# Swaps in an antibody against a heavy metal transport protein

The target is a heavy metal transport/detoxification protein from Thermodesulfobium.

Target sequence: MKVYVSGMTCMHCKMTVERLFSQIDGVEKVEVDLTTGIVNVKSSKNISKEVLEKSLEDTAYKVEKVEY

Starting antibody Fv, each chain numbered sequentially: VH: QVQLVQSGAEVKKPGASVKVSCKASGYRFTTYFINWVRQAPGQGLEWMGLIDPLNGKPNYAQKLQGRVTMTTDTSTSTAYMELRSLRSDDTAVYYCARALLFGPLSYWGQGTLVTVSS VL: DIQMTQSPSSLSASVGDRVTITCKASQNVDRFLGWYQQKPGKAPKRLIYSGSILSSGVPSRFSGSGSGTEFTLTISNLQPEDFATYYCQQSDELPTTFGQGTKLEIK

Modelled complex:
């Protein structure tokens, strides 16, 4: 799945999002592309936008949309 | 309902050691770092270090390197901070706090007063 | 290490006033800056993170601005419960560091 995330401007941002999404139940792999703001997420099932947003609640990063 | 609950106040003599516990609840313990921050009476906040519960790797303030050990027990969602060779200027309230590595200290324990009397 | 310098060190103000506290970093910390409120005998409470984002449950009369090396915390319509000490903290690099604090007294 592809997750579009705004507010990621640096390596600190990439490390943070990768750590947070990797801790979501069912997530197997997370890769942030800082150039596009796209986070590639491999998981055993679809992860809802609400779960992704909750994971970022203490951050400046926002989930804009999710593509399955 | 993220919560960090610390062990009770301690009174120690110079040269002794203290170990403060911090039990976390309401979130996945391995997701966030546990920071330790102390505050001497009437003074500001001093960062002591942090530990990553995911891999057990700590990072210590250079001033305390060699005197401090930070550990975690993931089975009980508890972090520990041990300060050795105590001096009177180690008298402070010791806090644990949850944060991402580059993030703010979002939730704090209630604090643990450690008094080192000469 | 990044030094964080707060000004003023203390101030007095009346209920209903608008006050501003400044935090300056010795180097660029981007927006990796938090603001904390501490009342006597209590743990610090996060007010603002990422320079300007208000924490959940914090009254909207609190606001933060700035990036890079200079940041401000503004409290509008000051209330009696706002009597506290305020700290800034950079989290851009280790060791994370705090400002020396600003004590706000209500007249």
């Amino acid at each position: 799945m592809k997750v579009y995330v705004s507010g990621m401007t640096c390596m600190h941002c990439k490390m943070t999002v990768e750590r947070l999404f990797s801790q979501i139940d069912g997530v197997e792999k997370v890769e942030v592309d800082l150039t596009t703001g796209i986070v590639n997420v491999k998981s055993s099932k679809n992860i809802s936008k609400e779960v992704l947003e909750k994971s970022l609640e203490d951050t400046a990063y926002k989930v804009e949309k999710v593509e399955y | 309902q993220v919560q960090l609950v610390q062990s009770g106040a301690e009174v120690k003599k110079p040269g002794a050691s203290v170990k403060v516990s911090c039990k976390a609840s309401g979130y996945r313990f391995t997701t966030y770092f546990i920071n330790w921050v102390r505050q001497a009476p009437g003074q500001g906040l001093e960062w002591m270090g942090l530990i990553d519960p995911l891999n057990g790797k700590p990072n210590y303030a250079q001033k305390l390197q060699g005197r401090v050990t930070m550990t975690t027990d993931t089975s009980t969602s508890t972090a520990y901070m041990e300060l050795r060779s105590l001096r009177s200027d180690d008298t402070a309230v010791y806090y644990c706090a949850r944060a991402l590595l580059f993030g703010p200290l979002s939730y704090w324990g209630q604090g643990t007063l450690v008094t080192v009397s000469s | 290490d990044i030094q964080m310098t707060q000004s003023p060190s203390s101030l007095s103000a009346s209920v209903g006033d608008r006050v501003t506290i400044t935090c300056k970093a010795s180097q660029n910390v981007d927006r990796f800056l938090g603001w904390y409120q501490q009342k006597p005998g209590k743990a610090p409470k996060r007010l603002i993170y990422s320079g300007s984002i208000l924490s959940s449950g914090v009254p909207s009369r609190f606001s933060g601005s700035g990036s890079g090396t200079e940041f401000t915390l503004t409290i509008s319509n000051l209330q009696p419960e706002d009597f506290a000490t305020y700290y800034c903290q950079q989290s851009d690099e280790l060791p994370t560091t705090f400002g020396q604090g600003t004590k706000l007294e209500i007249k």

Every structure and binding outcome here comes from computation, not from experiment.

## Step 1: light-chain Tyr49→Asp

Light-chain Tyr49, a framework residue, lies against the target's loop residues Asp58 and Thr59 and hydrogen-bonds to the backbone of Glu57. Relative to the starting design, our template, Tyr49→Asp is predicted to be highly detrimental to binding. No reliable complex emerges. The swap probably costs twice, removing a broad ring and placing a negative charge beside two acidic target residues.

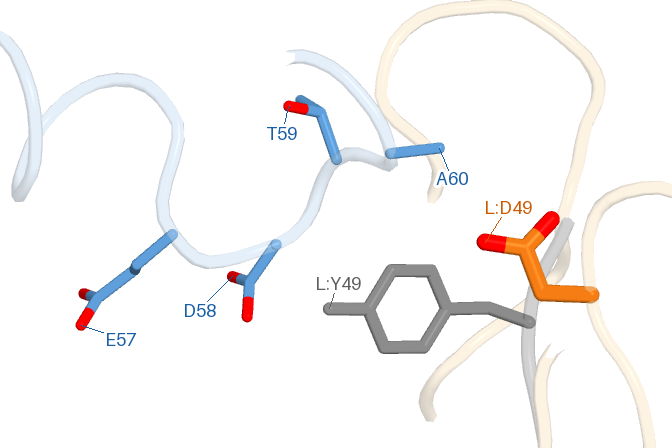
Light-chain Tyr49→Asp beside target residues Glu57 to Ala60, with the old side chain gray, the new one orange and the target's residues blue. These views use one predicted model apiece and draw its polar contacts as dashes; the text counts only contacts that most of the models share.

## Step 2: heavy-chain Thr31→Gln and Leu100→Tyr, light-chain Phe32→Tyr and Asp92→Glu

Heavy-chain Thr31 touches target Gln23 and makes a backbone hydrogen bond to Arg19, while heavy-chain Leu100 rests on target Leu20. Light-chain Phe32 covers target Cys10 and His12, and light-chain Asp92 hydrogen-bonds to that histidine. With these swaps, predicted binding gets much worse. The antibody cannot be placed with confidence. Every replacement is larger, so crowding is plausible, but no single swap can be blamed.

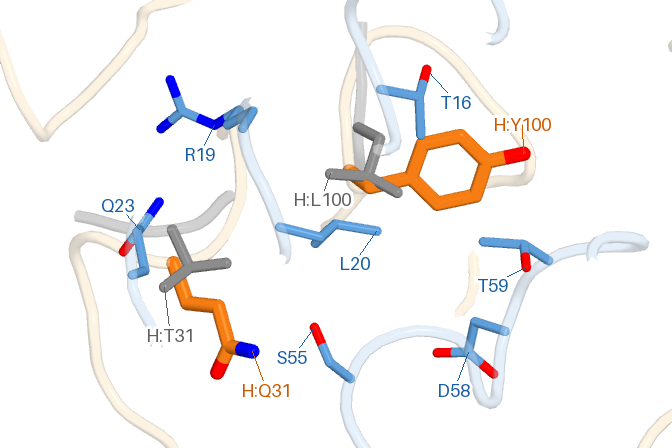
Heavy-chain Leu100→Tyr and Thr31→Gln near target Thr16, Arg19, Leu20 and Gln23.

## Step 3: heavy-chain Arg28→Asn and Thr31→Val, light-chain Arg31→Ser and Phe32→Tyr

Heavy-chain Arg28 and Thr31, in CDR-H1, both meet target Gln23, the arginine hydrogen-bonding to its backbone. In CDR-L1, light-chain Arg31 bonds to the backbone of target Gly7, and Phe32 covers target Cys10 and His12. When these swaps are introduced, the complex is predicted to be far weaker. Its geometry is uncertain. The shorter replacements for arginine may fail to reach the target, though the other swaps could matter as much.

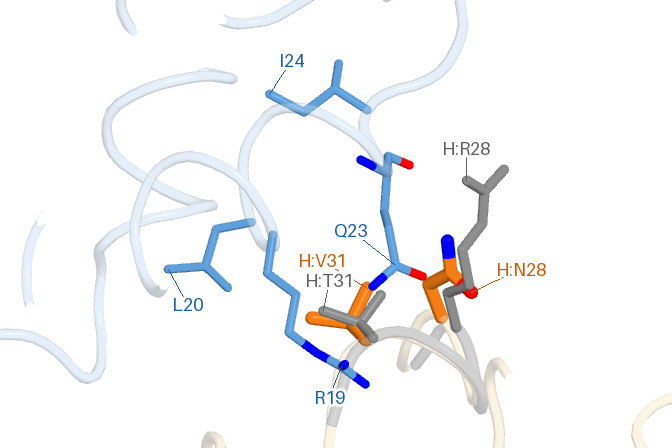
Heavy-chain Thr31→Val and Arg28→Asn near target Arg19, Leu20, Gln23 and Ile24.

## Step 4: light-chain Arg31→His

This swap alters only the light-chain arginine that reaches the backbone of target Gly7. The binder is expected to bind about as well as before, and the template stays. Histidine loses the hydrogen bond and merely grazes target Thr9 and Cys13, which suggests that the bond contributes little.

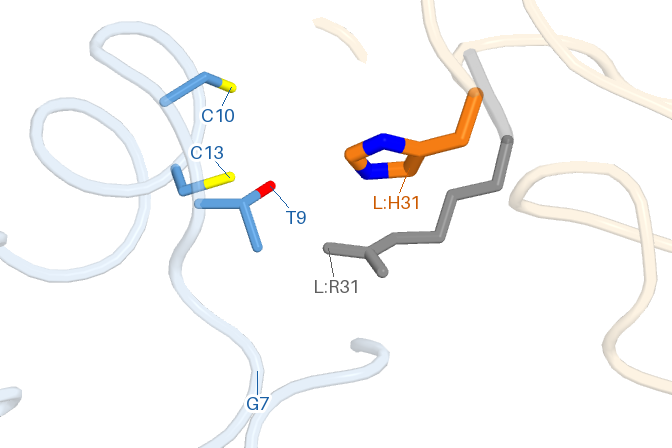
Light-chain Arg31→His with target Gly7, Thr9, Cys10 and Cys13.

## Step 5: heavy-chain Arg28→Asn and Thr31→Val, light-chain Asp30→Tyr and Phe32→Tyr

Heavy-chain Arg28 and Thr31 meet target Gln23, light-chain Phe32 covers target Cys10 and His12, and light-chain Asp30 has no lasting contact. In this mutant, predicted binding is greatly diminished. Again no dependable binding mode appears. Steps 2, 3 and 5 all replace heavy-chain Thr31 and add a hydroxyl to light-chain Phe32. Either site may be sensitive, but neither is tested alone.

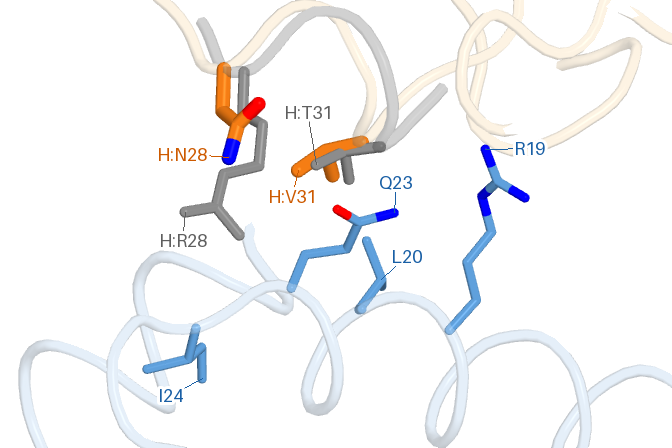
Heavy-chain Thr31→Val and Arg28→Asn beside target Arg19, Leu20, Gln23 and Ile24.

## Step 6: heavy-chain Asp52→Thr

Heavy-chain Asp52, in CDR-H2, forms a salt bridge with Arg19 on a target helix. Against the template, Asp52→Thr is computed to be very harmful to binding. The modelled complex loses its defined arrangement. Threonine can hydrogen-bond but cannot balance arginine's charge, so the ion pair appears to be an anchor.

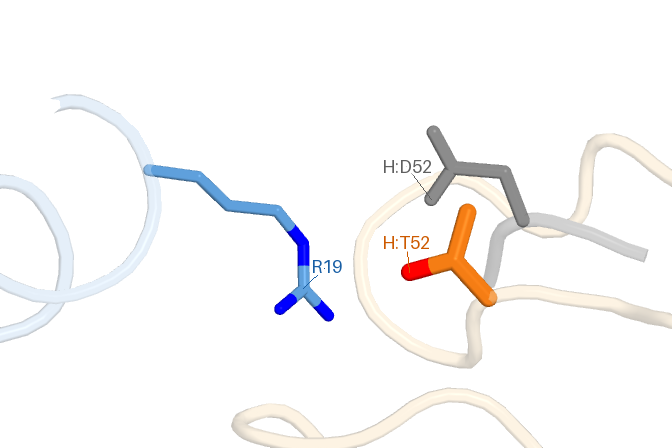
Heavy-chain Asp52→Thr and target Arg19.

## Step 7: heavy-chain Ala99→Gly

Heavy-chain Ala99, near the base of CDR-H3, has no persistent contact with the target. With Ala99→Gly, predicted binding gets better, and this variant becomes the template. Glycine makes no steady contact either, but heavy-chain Tyr32 now settles against target Leu20. Losing the methyl group may give neighboring residues room or let the loop relax.

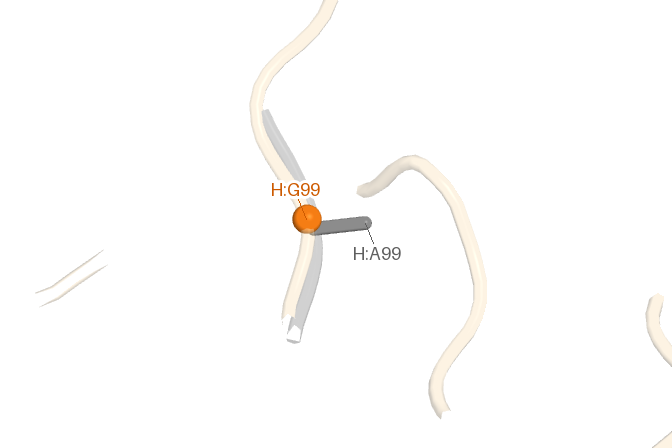
Heavy-chain Ala99→Gly, with no target residue close enough to be drawn.

## Step 8: heavy-chain Leu100→Ala

Heavy-chain Leu100 makes a hydrophobic contact with target Leu20. When alanine is introduced, the complex is predicted to be much weaker, and the swap is set aside. Alanine loses that contact. Elsewhere, heavy-chain Leu101 gains packing against target Met15 and a backbone hydrogen bond to Thr16, and heavy-chain Ser106 bonds to target Asp58. In this setting, those gains apparently do not make up for the missing leucine.

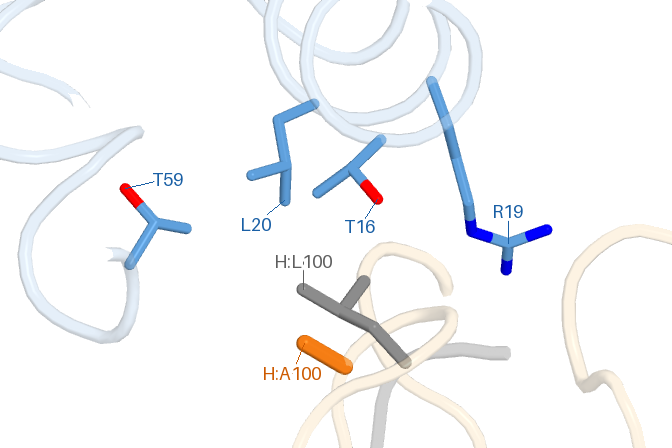
Heavy-chain Leu100→Ala near target Thr16, Arg19, Leu20 and Thr59.

## Step 9: heavy-chain Leu100→Ala and Gly103→Glu, light-chain Gly51→Ala and Ser91→Thr

Of these residues, only heavy-chain Leu100 steadily touches the target, at Leu20. With all four swaps, the binder is predicted to end up binding better, and it becomes the template.

Heavy-chain Glu103 now lies against target Thr59, and the heavy-chain Leu101 and Ser106 contacts of step 8 return. The other three new residues make no lasting contact. Since Leu100→Ala is unfavorable alone, something among its companions changes the balance. Glu103 may supply replacement packing, or the light-chain swaps may support the loops, but their shares cannot be separated.

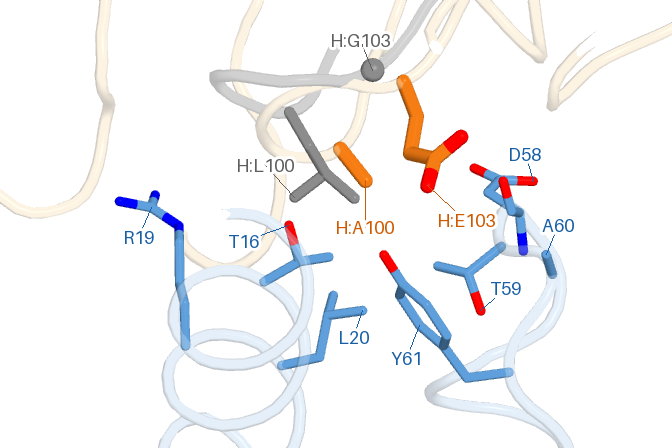
Heavy-chain Leu100→Ala and Gly103→Glu near target Thr16, Arg19, Leu20 and Asp58 to Tyr61.

## Step 10: heavy-chain Arg28→Lys and light-chain Asp30→Gly

Heavy-chain Arg28 packs against target Gln23 and bonds to its backbone, while light-chain Asp30 now just brushes target Cys10. In the double mutant, predicted binding is enhanced, and both swaps enter the template. Lysine, also long and positive, keeps the hydrogen bond but not the packing. Glycine has no steady contact, and heavy-chain Leu54 comes to rest on target Arg19. A small shift in fit may be responsible, though the contacts do not show which swap helps.

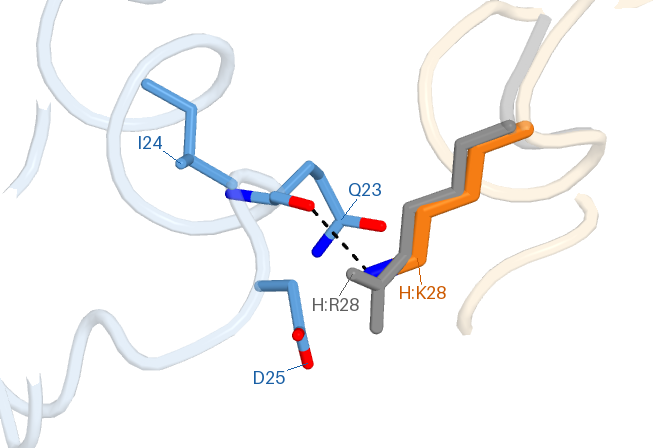
Heavy-chain Arg28→Lys beside target Gln23, Ile24 and Asp25.

## Step 11: heavy-chain Tyr32→Gln, Phe33→Trp, Arg98→Val and Ser106→Gly

Heavy-chain Tyr32 and Phe33 lie against target Leu20 and Arg19, respectively. Heavy-chain Arg98 and Ser106 hold target Asp58 through a salt bridge and a hydrogen bond. Relative to the template, this set is predicted to be severely detrimental to binding. No trustworthy complex results. Valine and glycine cannot replace the polar side chains around Asp58, and the ring changes may disturb packing on the helix, so several causes are possible.

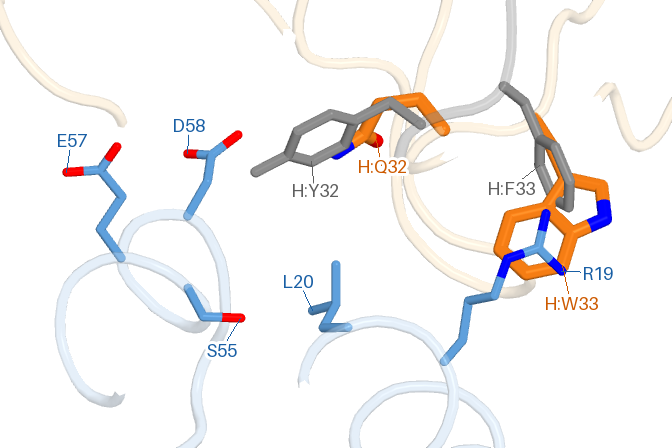
Heavy-chain Tyr32→Gln and Phe33→Trp near target Arg19, Leu20, Ser55, Glu57 and Asp58.

## Step 12: heavy-chain Leu101→Gln and Ser106→Glu

Heavy-chain Leu101 touches target Met15 and makes a backbone hydrogen bond to Thr16, while heavy-chain Ser106 bonds to target Asp58. With this pair, computed binding gets far worse. The antibody's position becomes uncertain. Glutamine is a polar substitute at a greasy contact, and glutamate would bring like charges together; either could explain the loss.

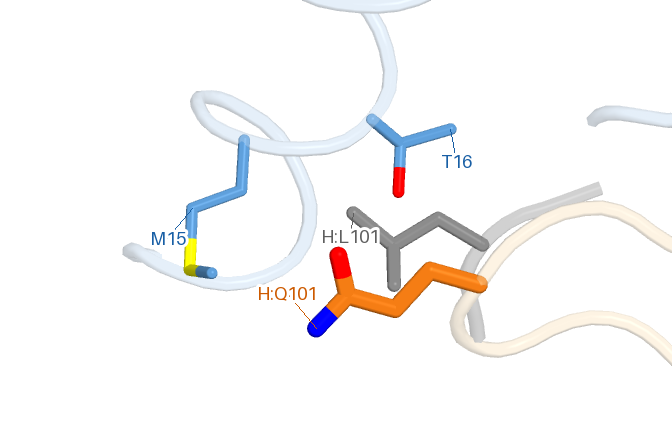
Heavy-chain Leu101→Gln, laid onto the earlier design's pose, with target Met15 and Thr16.

## Step 13: heavy-chain Phe102→Arg and Glu103→Asp

In CDR-H3, heavy-chain Phe102 spans target His12 and Met15, and heavy-chain Glu103 touches target Thr59. When both swaps are introduced, the complex is expected to be much weaker. No convincing arrangement is found. A charged chain may be a poor substitute for the ring, and the shorter aspartate may fall short of Thr59.

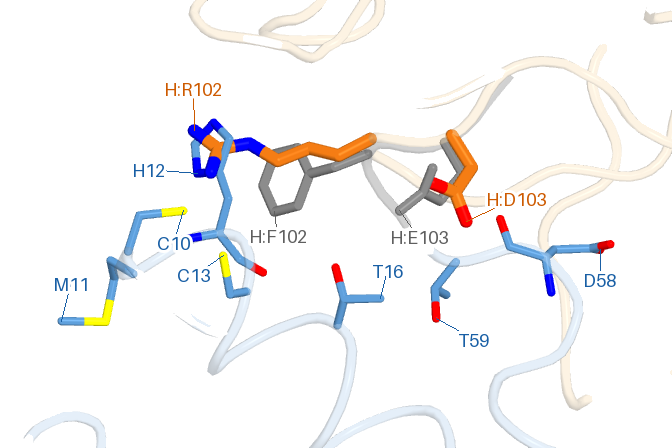
Heavy-chain Phe102→Arg and Glu103→Asp, laid onto the earlier design's pose, near target Cys10 to Cys13, Thr16, Asp58 and Thr59.

## Step 14: heavy-chain Phe102→Leu

Here the heavy-chain ring on target His12 and Met15 alone gives way to a smaller hydrophobic side chain. The binder is predicted to end up binding far worse. Leucine keeps His12 but misses Met15. Other packing is lost too: heavy-chain Leu101 with target Met15, heavy-chain Leu54 with target Gln23, and light-chain Phe32 with target Cys10. Only heavy-chain Lys28 gains, against target Gln23. Hydrophobicity seems insufficient here, and the broad ring probably helps seat the surrounding loops.

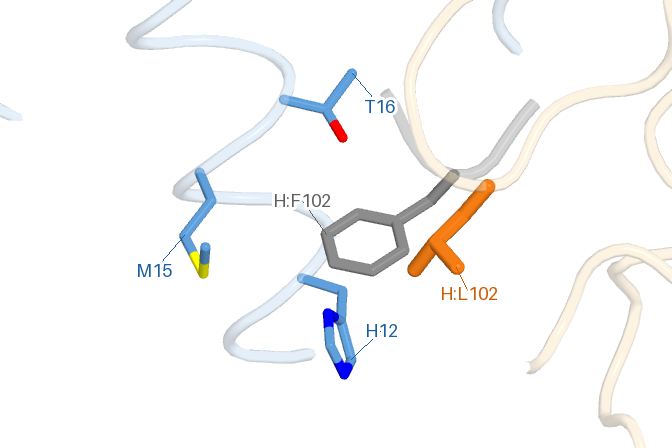
Heavy-chain Phe102→Leu with target His12, Met15 and Thr16.

## Step 15: heavy-chain Asp52→Arg and light-chain Asp92→Gly

Heavy-chain Asp52 pairs with target Arg19, and light-chain Asp92 hydrogen-bonds to target His12 through both backbone and side chain. In this mutant, predicted binding is sharply diminished. The complex has no well-defined form. Arginine facing arginine should repel, consistent with the need for an acid suggested by step 6. Losing the side-chain bond to His12 may add to the damage.

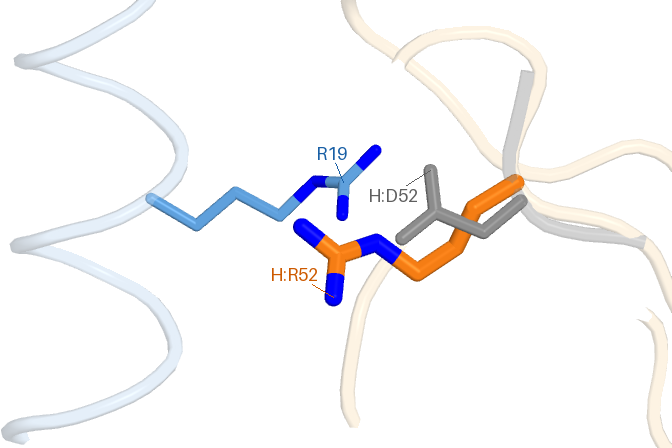
Heavy-chain Asp52→Arg, laid onto the earlier design's pose, with target Arg19.

## The resulting design

The best design is the template from step 10. It carries heavy-chain Arg28→Lys, Ala99→Gly, Leu100→Ala and Gly103→Glu, and light-chain Asp30→Gly, Gly51→Ala and Ser91→Thr. It is predicted to bind far better than the starting antibody, with a confidently modelled interface.

Its sequence: VH: QVQLVQSGAEVKKPGASVKVSCKASGYKFTTYFINWVRQAPGQGLEWMGLIDPLNGKPNYAQKLQGRVTMTTDTSTSTAYMELRSLRSDDTAVYYCARGALFEPLSYWGQGTLVTVSS VL: DIQMTQSPSSLSASVGDRVTITCKASQNVGRFLGWYQQKPGKAPKRLIYSASILSSGVPSRFSGSGSGTEFTLTISNLQPEDFATYYCQQTDELPTTFGQGTKLEIK

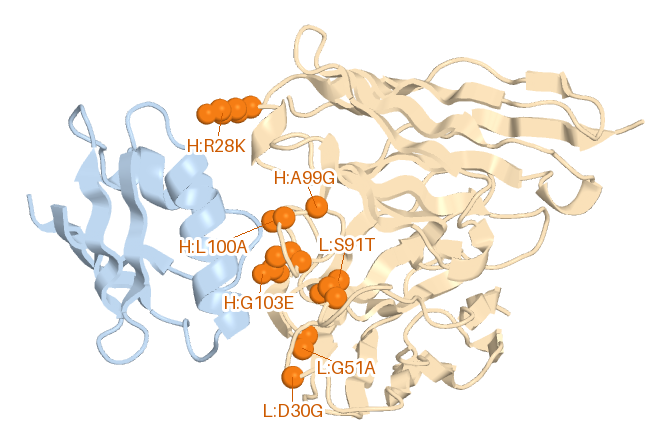
The whole final complex, with the target pale blue, the binder pale orange and the side chains that differ from the start as orange spheres.

## What this target wants from a binder

Along the target's helix, the predictions favor an acid at heavy-chain 52 for Arg19 and an aromatic ring at heavy-chain 102 for His12 and Met15. On the target's acidic loop, they favor keeping light-chain Tyr49 against Asp58 and Thr59. Single swaps support all three.

Other contacts are less directly tested. Heavy-chain Arg98 and Ser106 and light-chain Arg46 give target Asp58 positive or hydrogen-bonding partners. Heavy-chain Tyr32, Phe33, Leu54 and Leu101 provide nonpolar packing along the helix, and heavy-chain Lys28, Thr30 and Thr31 supply hydrogen bonds around target Arg19 and Gln23. Light-chain Phe32 and Asp92 meet target His12 with a ring and a polar group.

The predictions also favor glycine at heavy-chain 99 and tolerate histidine at light-chain 31, but accept alanine at heavy-chain 100 only with accompanying swaps. They argue against removing the acid opposite target Arg19, putting an acid at light-chain 49 or heavy-chain 106 beside target Asp58, and giving up the ring that spans target His12 and Met15.